Reading the interface of a minibinder, edit by edit

The surface covered here belongs to a DUF4440 domain-containing protein from Desulfonatronum. It consists mostly of β-strands, with a helix and loops from the start of the chain alongside. The binder has 63 residues and five strands.

Target sequence: MRTVDKDFFNTQVSRPGGSVDDFVNKLPLTATIRRTIMLWLKNSLATSALAIFLLLGLSAQSNAMDNLEAIDTVRMNFNAASMASDALAVADLLDKDAVWVPAGQVAILGREAIKAFYVNRFTDKRTVITLHPGAIQLMGDWAVLHSTFSRLDADRLNREEQTYSGNYLWVLRKQPDGNWKVAYDIWNEVADE

Starting binder: MLTIYMEKLSEDTLYVEMKNDDVTNGAYIEFKKDEDGNKILQISAASKTKDGKKSLTVVEYKA

Modelled complex:
Amino acid sequence: MRTVDKDFFNTQVSRPGGSVDDFVNKLPLTATIRRTIMLWLKNSLATSALAIFLLLGLSAQSNAMDNLEAIDTVRMNFNAASMASDALAVADLLDKDAVWVPAGQVAILGREAIKAFYVNRFTDKRTVITLHPGAIQLMGDWAVLHSTFSRLDADRLNREEQTYSGNYLWVLRKQPDGNWKVAYDIWNEVADE
Amino acid sequence: MLTIYMEKLSEDTLYVEMKNDDVTNGAYIEFKKDEDGNKILQISAASKTKDGKKSLTVVEYKA
């Protein structure tokens, strides 16, 4: 893991306000783009070449929807593993070389170290993590999923409870067998009052 | 307040920023070549807490 200049964040992060969910939800194919395609179809005699482009686009869109569903299933399986206090089930969702970056802590490198992190967390407390669904950006065999989450920690001995709210970002990689694994997680959180 | 901002800066680069009242995280997710010309996915992530603590990490994966 390389160290980046400490000013990297401040010099490259300059956007005030705004939700990523709002941003992503407003960026899909605009009515303008769709209208332009429709007008081009009405004015073209090259129907065979355009039909080939449309068929390739429809096939690509179908494959993208399958990948989006698979990635969302990984999110739901993580939530289920947390509910069951099952660190092995969490580890099964991870790439072998996955990296976990907990808020304010040193990065945890590798599936086995991350499994141990959850073994310790589930031993000390009942921890229920709910990753909310969010925007998914596909980039070939890689994907970025980001949203908010909530976490309930309950001490197993004295039953004291604390809830947290935060943001998470996952980078996922499609494996040769077609399954998606989480390769990277960075999150922040605040304790709820 | 919880906020997330994402922007596709190019065909090969995503920027994500995540904020709450205490912490801001930023990350660049980049498909690029290393110094030897190998294709990699690089994740450069930074955080800053409200009390001024900063962290910077870089992770690379073979693409």

All structures and outcomes here are computed predictions, untested by experiment. Each variant edits the working design, meaning the best binder so far, and is compared with it.

What does M18Q, in the binder's second strand, do? Predicted affinity is far lower. Methionine lies against target N167, Y168, L169 and I186. Glutamine keeps I186 and hydrogen-bonds to G104, W187 and N188, but leaves the other partners as the binder shifts. The new bonds apparently cannot replace the nonpolar packing.

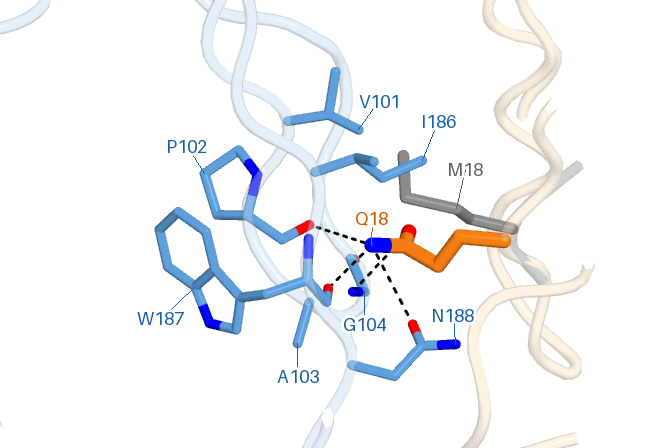
M18Q near target G104, I186, W187 and N188, with the old binder laid onto the new pose; the old side chain is gray, the new one orange and the target blue. Here and below, any dashes link polar atoms that lie close in one sampled model; a bond that most other predictions lack is treated as absent in the text.

How does the loop edit E11I fare? The modelled interface is about as good as before. Glutamate has no steady partner, and isoleucine only grazes target M139, probably too lightly to matter. E11 stays.

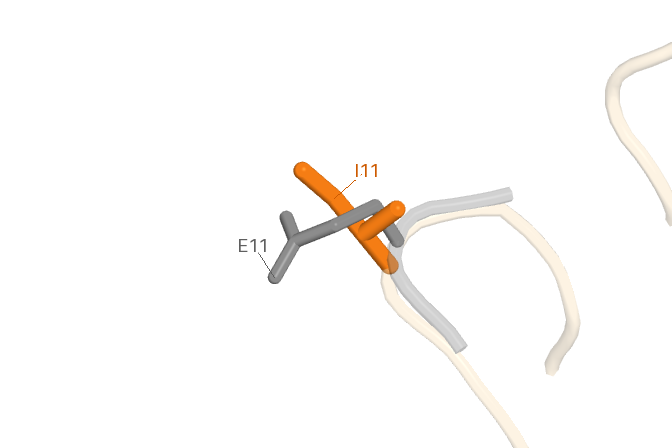
E11I, with no target residue close enough to be drawn.

What about Y61E, in the fifth strand? This variant is predicted to bind much worse. Tyrosine rests on target W142 and A183 and hydrogen-bonds to the A183 backbone. Glutamate keeps W142, forms a salt bridge with R173 and bonds to Y184, but loses A183 and sits near the like charge of D95. Losing the ring and burying a charge may both cost it.

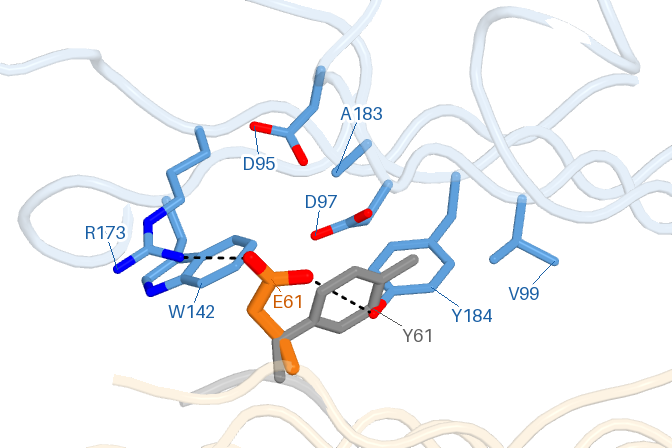
Y61E among target D95, W142, R173, A183 and Y184.

What follows from V59L, on the same strand? The modelled interface deteriorates sharply. Valine nestles against target V99 and Y184, while the leucine variant cannot be placed reliably. Its contacts are therefore unknown, though a tight space that suits the shorter side chain is plausible.

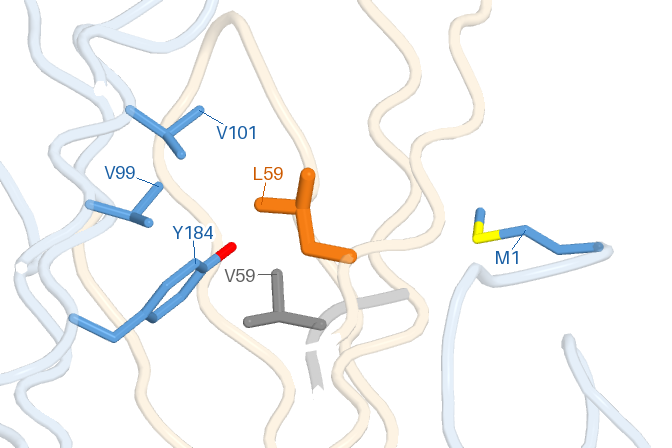
V59L near target V99, V101 and Y184.

How does Y61K compare? It is expected to be a far weaker binder. With lysine replacing the tyrosine that meets target W142 and A183, no dependable binding arrangement emerges. Since both charges fare poorly here, the site seems to prefer a ring.

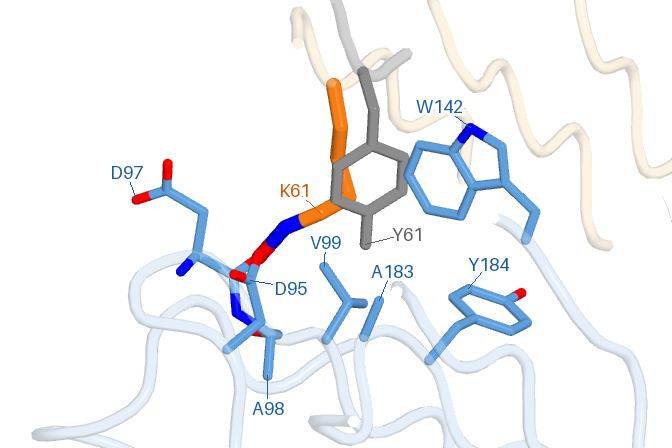
Y61K near target D95, D97, W142 and A183.

What happens with L2Q+F31I+S44Y? The variant scores far below the working design. In the opening loop, Q2 hydrogen-bonds to target S165 and keeps G166, but lacks leucine's contacts with T148 and N167. In the third strand, I31 keeps target M139 and loses W142. Position 44, in the fourth strand, has no steady partner either way. The binder also shifts, and no single edit can be blamed.

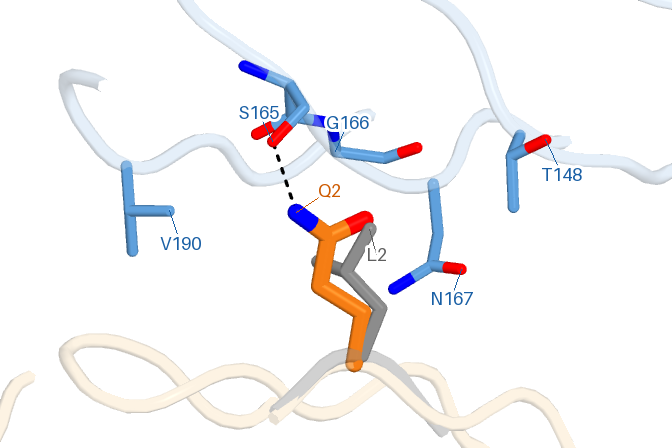
L2Q near target T148, S165, G166 and N167, with the old binder laid onto the new pose.

What is the effect of L56A, in the fifth strand? Predicted affinity is higher, and the edit is carried forward. Leucine touches target V4, whereas alanine has no steady contact in this model. The contacts do not explain the gain, although a smaller residue might fit more easily beside the target's N-terminal loop.

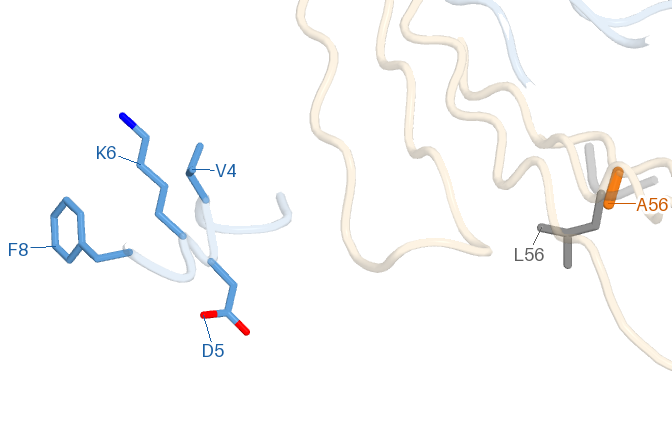
L56A near target V4, D5, K6 and F8.

Where does F31L lead? The modelled interface improves, so L31 joins A56 in the working design. Phenylalanine touches target M139 and W142, and leucine only M139. The binder shifts: its V16 reaches target H146, its I29 leaves target L169, and its S47 loses a hydrogen bond to the target's G104 backbone. The benefit may come from this reseating more than from any local contact.

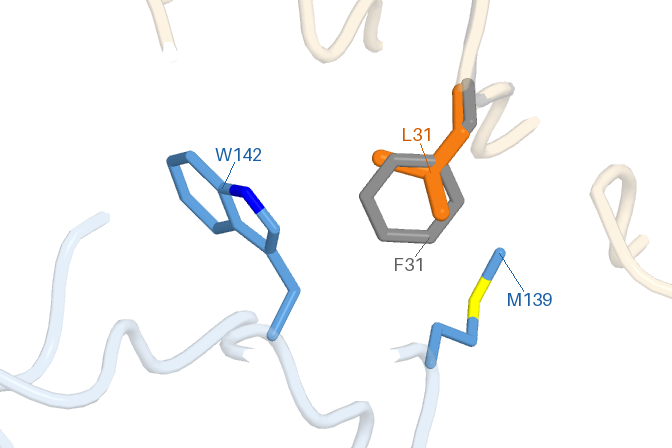
F31L beside target M139 and W142, with the old binder laid onto the new pose.

And what of M18L? The variant is predicted to bind far worse. Methionine's fit against target N167, Y168, L169 and I186 gives way to a complex too uncertain to interpret. Leucine is nonpolar but branched, and glutamine is unbranched but polar, which suggests that this site needs both methionine's flexible shape and its nonpolar character.

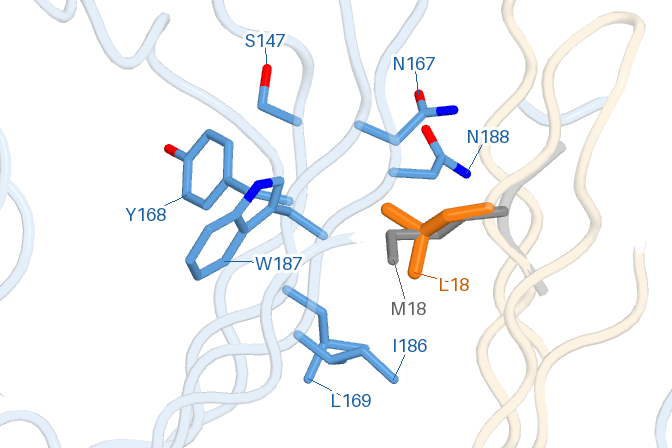
M18L near target N167, Y168, L169 and I186, with the variant laid onto the earlier design's pose.

What comes of Y5T+L31F+Q42Y? Predicted affinity is much lower. Binder positions 5 and 42, in the first and fourth strands, have no steady target contact before or after. F31 regains target W142, and the binder moves, undoing the exchanges at its V16, I29 and S47, while its M18 loses a backbone hydrogen bond to target N188. This fits a preference for L31 over F31, but the other edits may contribute.

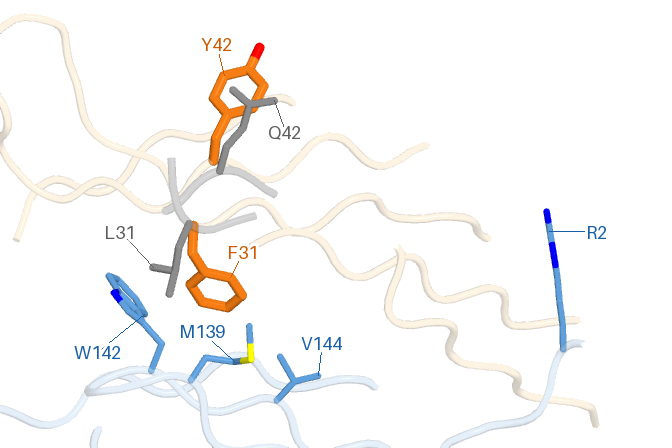
L31F and Q42Y, with target R2, M139, W142 and V144.

How does Y61W perform? It scores level with the working design. By now Y61 touches target D97, W142 and A183 and hydrogen-bonds to the D97 and A183 backbones. Tryptophan loses the A183 bond but spreads onto V99 and Y184 as the binder shifts. A larger ring seems acceptable without adding anything, and Y61 is retained.

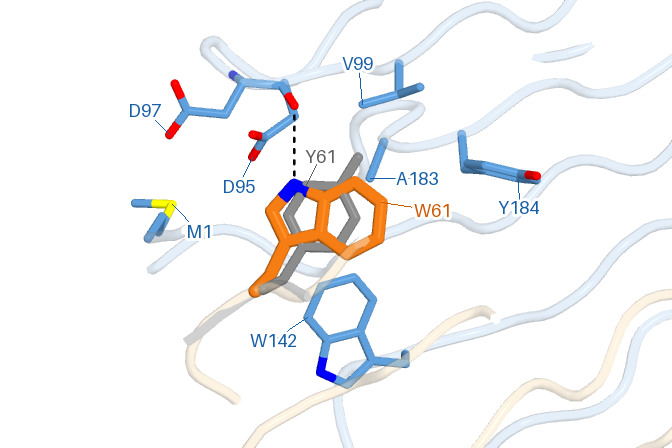
Y61W among target D97, V99, W142, A183 and Y184, with the old binder laid onto the new pose.

What does E60D change in the fifth strand? Predicted affinity holds roughly steady. Both acids form a salt bridge with target R2, so the shorter one appears to do the same job. The working design keeps E60.

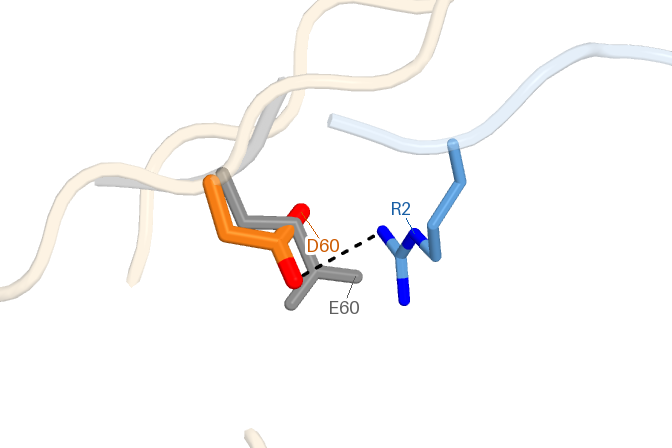
E60D beside target R2.

What results from I4T+K54R+Y61F? This is expected to be a stronger binder, and all three edits are carried forward. In the first strand, I4 merely leans on target H146, while T4 hydrogen-bonds to it and touches S147. In the fifth strand, R54 reaches target K6, where K54 had no steady partner. F61 stays on target W142 and A183 but gives up D97 and tyrosine's hydrogen bonds. A hydroxyl suits a histidine neighbour, yet the gain can be credited only to the combination.

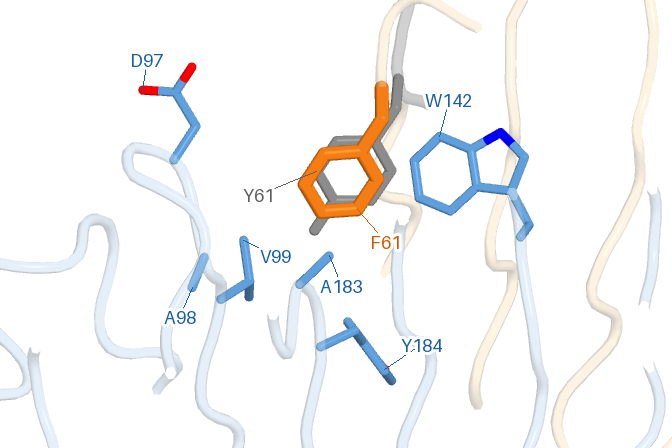
Y61F near target D97, V99, W142 and A183.

How about K48Q, in the fourth strand? The variant is predicted to bind about equally well. Lysine only brushes target F9 and glutamine has no steady contact, so probably little is at stake. The edit is not kept.

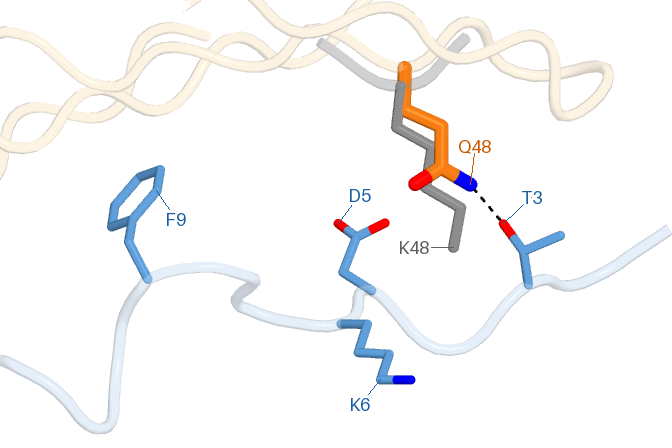
K48Q near target D5, K6 and F9.

What does A56S bring? The modelled interface neither improves nor deteriorates appreciably. In the current working design alanine does touch target V4, and serine loses that contact. Together with the leucine result, this suggests that small size matters more here than touching V4. A56 remains.

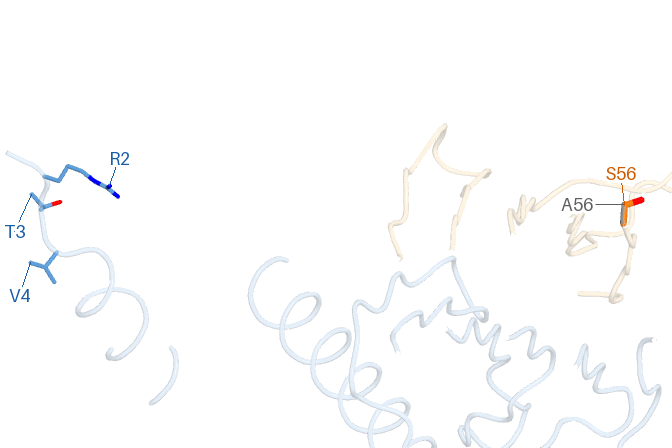
A56S near target R2, T3 and V4.

How does L31K turn out? It scores about the same as the working design and is not adopted. Lysine touches target M139 just as leucine does, presumably with the nonpolar stem of its side chain. Elsewhere, binder E7 gains a salt bridge with target R15, to no net benefit.

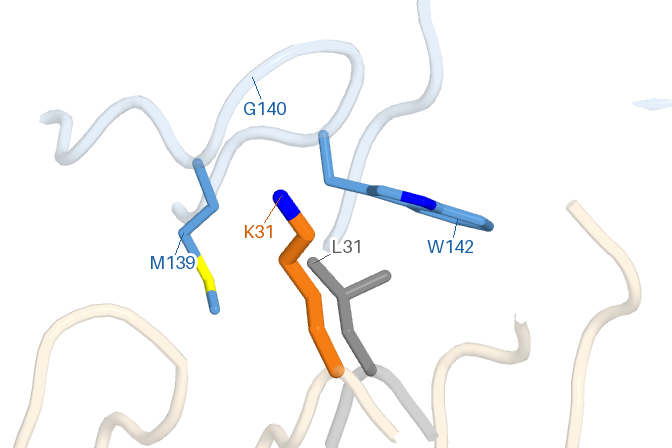
L31K beside target M139, G140 and W142.

The best design overall carries I4T+F31L+K54R+L56A+Y61F. It is predicted to bind far better than the starting binder, and its interface is modelled with confidence.

Final binder: MLTTYMEKLSEDTLYVEMKNDDVTNGAYIELKKDEDGNKILQISAASKTKDGKRSATVVEFKA

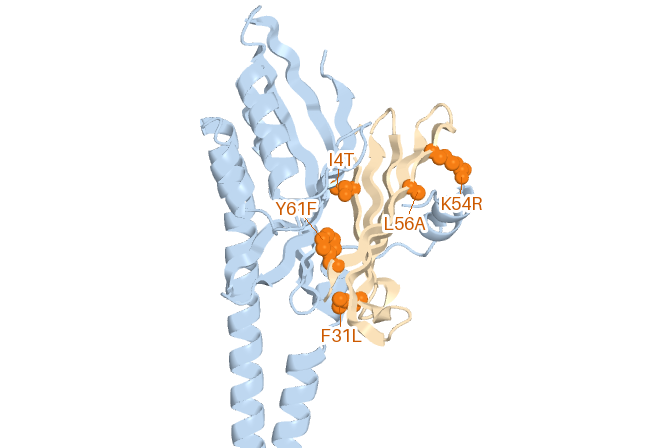
The whole final complex, with the target pale blue, the binder pale orange and the side chains that differ from the start as orange spheres.

For this target, the predictions favor a well-fitted nonpolar face, anchored by three binder positions. Position 18 wants methionine against target N167, Y168, L169 and I186. Position 59 wants valine over leucine against target V99 and Y184. Position 61 wants an aromatic ring on target W142 and A183, and tyrosine's hydroxyl appears dispensable.

Around these, the models favor alanine or serine at binder position 56, and leucine or lysine over phenylalanine at 31, beside target M139. Binder T4, bonded to target H146, and binder R54 are supported only in combination with F61. The final model also has binder Y28 and A46 against the helix bearing target F8, and binder N20 and N25 bonded to target N188, though no variant tests them. Binder positions 11, 48 and 60 tolerate the edits tried.

The predictions argue against glutamine or leucine at binder position 18, leucine at 56 or 59, and either charge at 61. A new hydrogen bond or salt bridge is not expected to rescue an edit that spoils the fit at an anchor.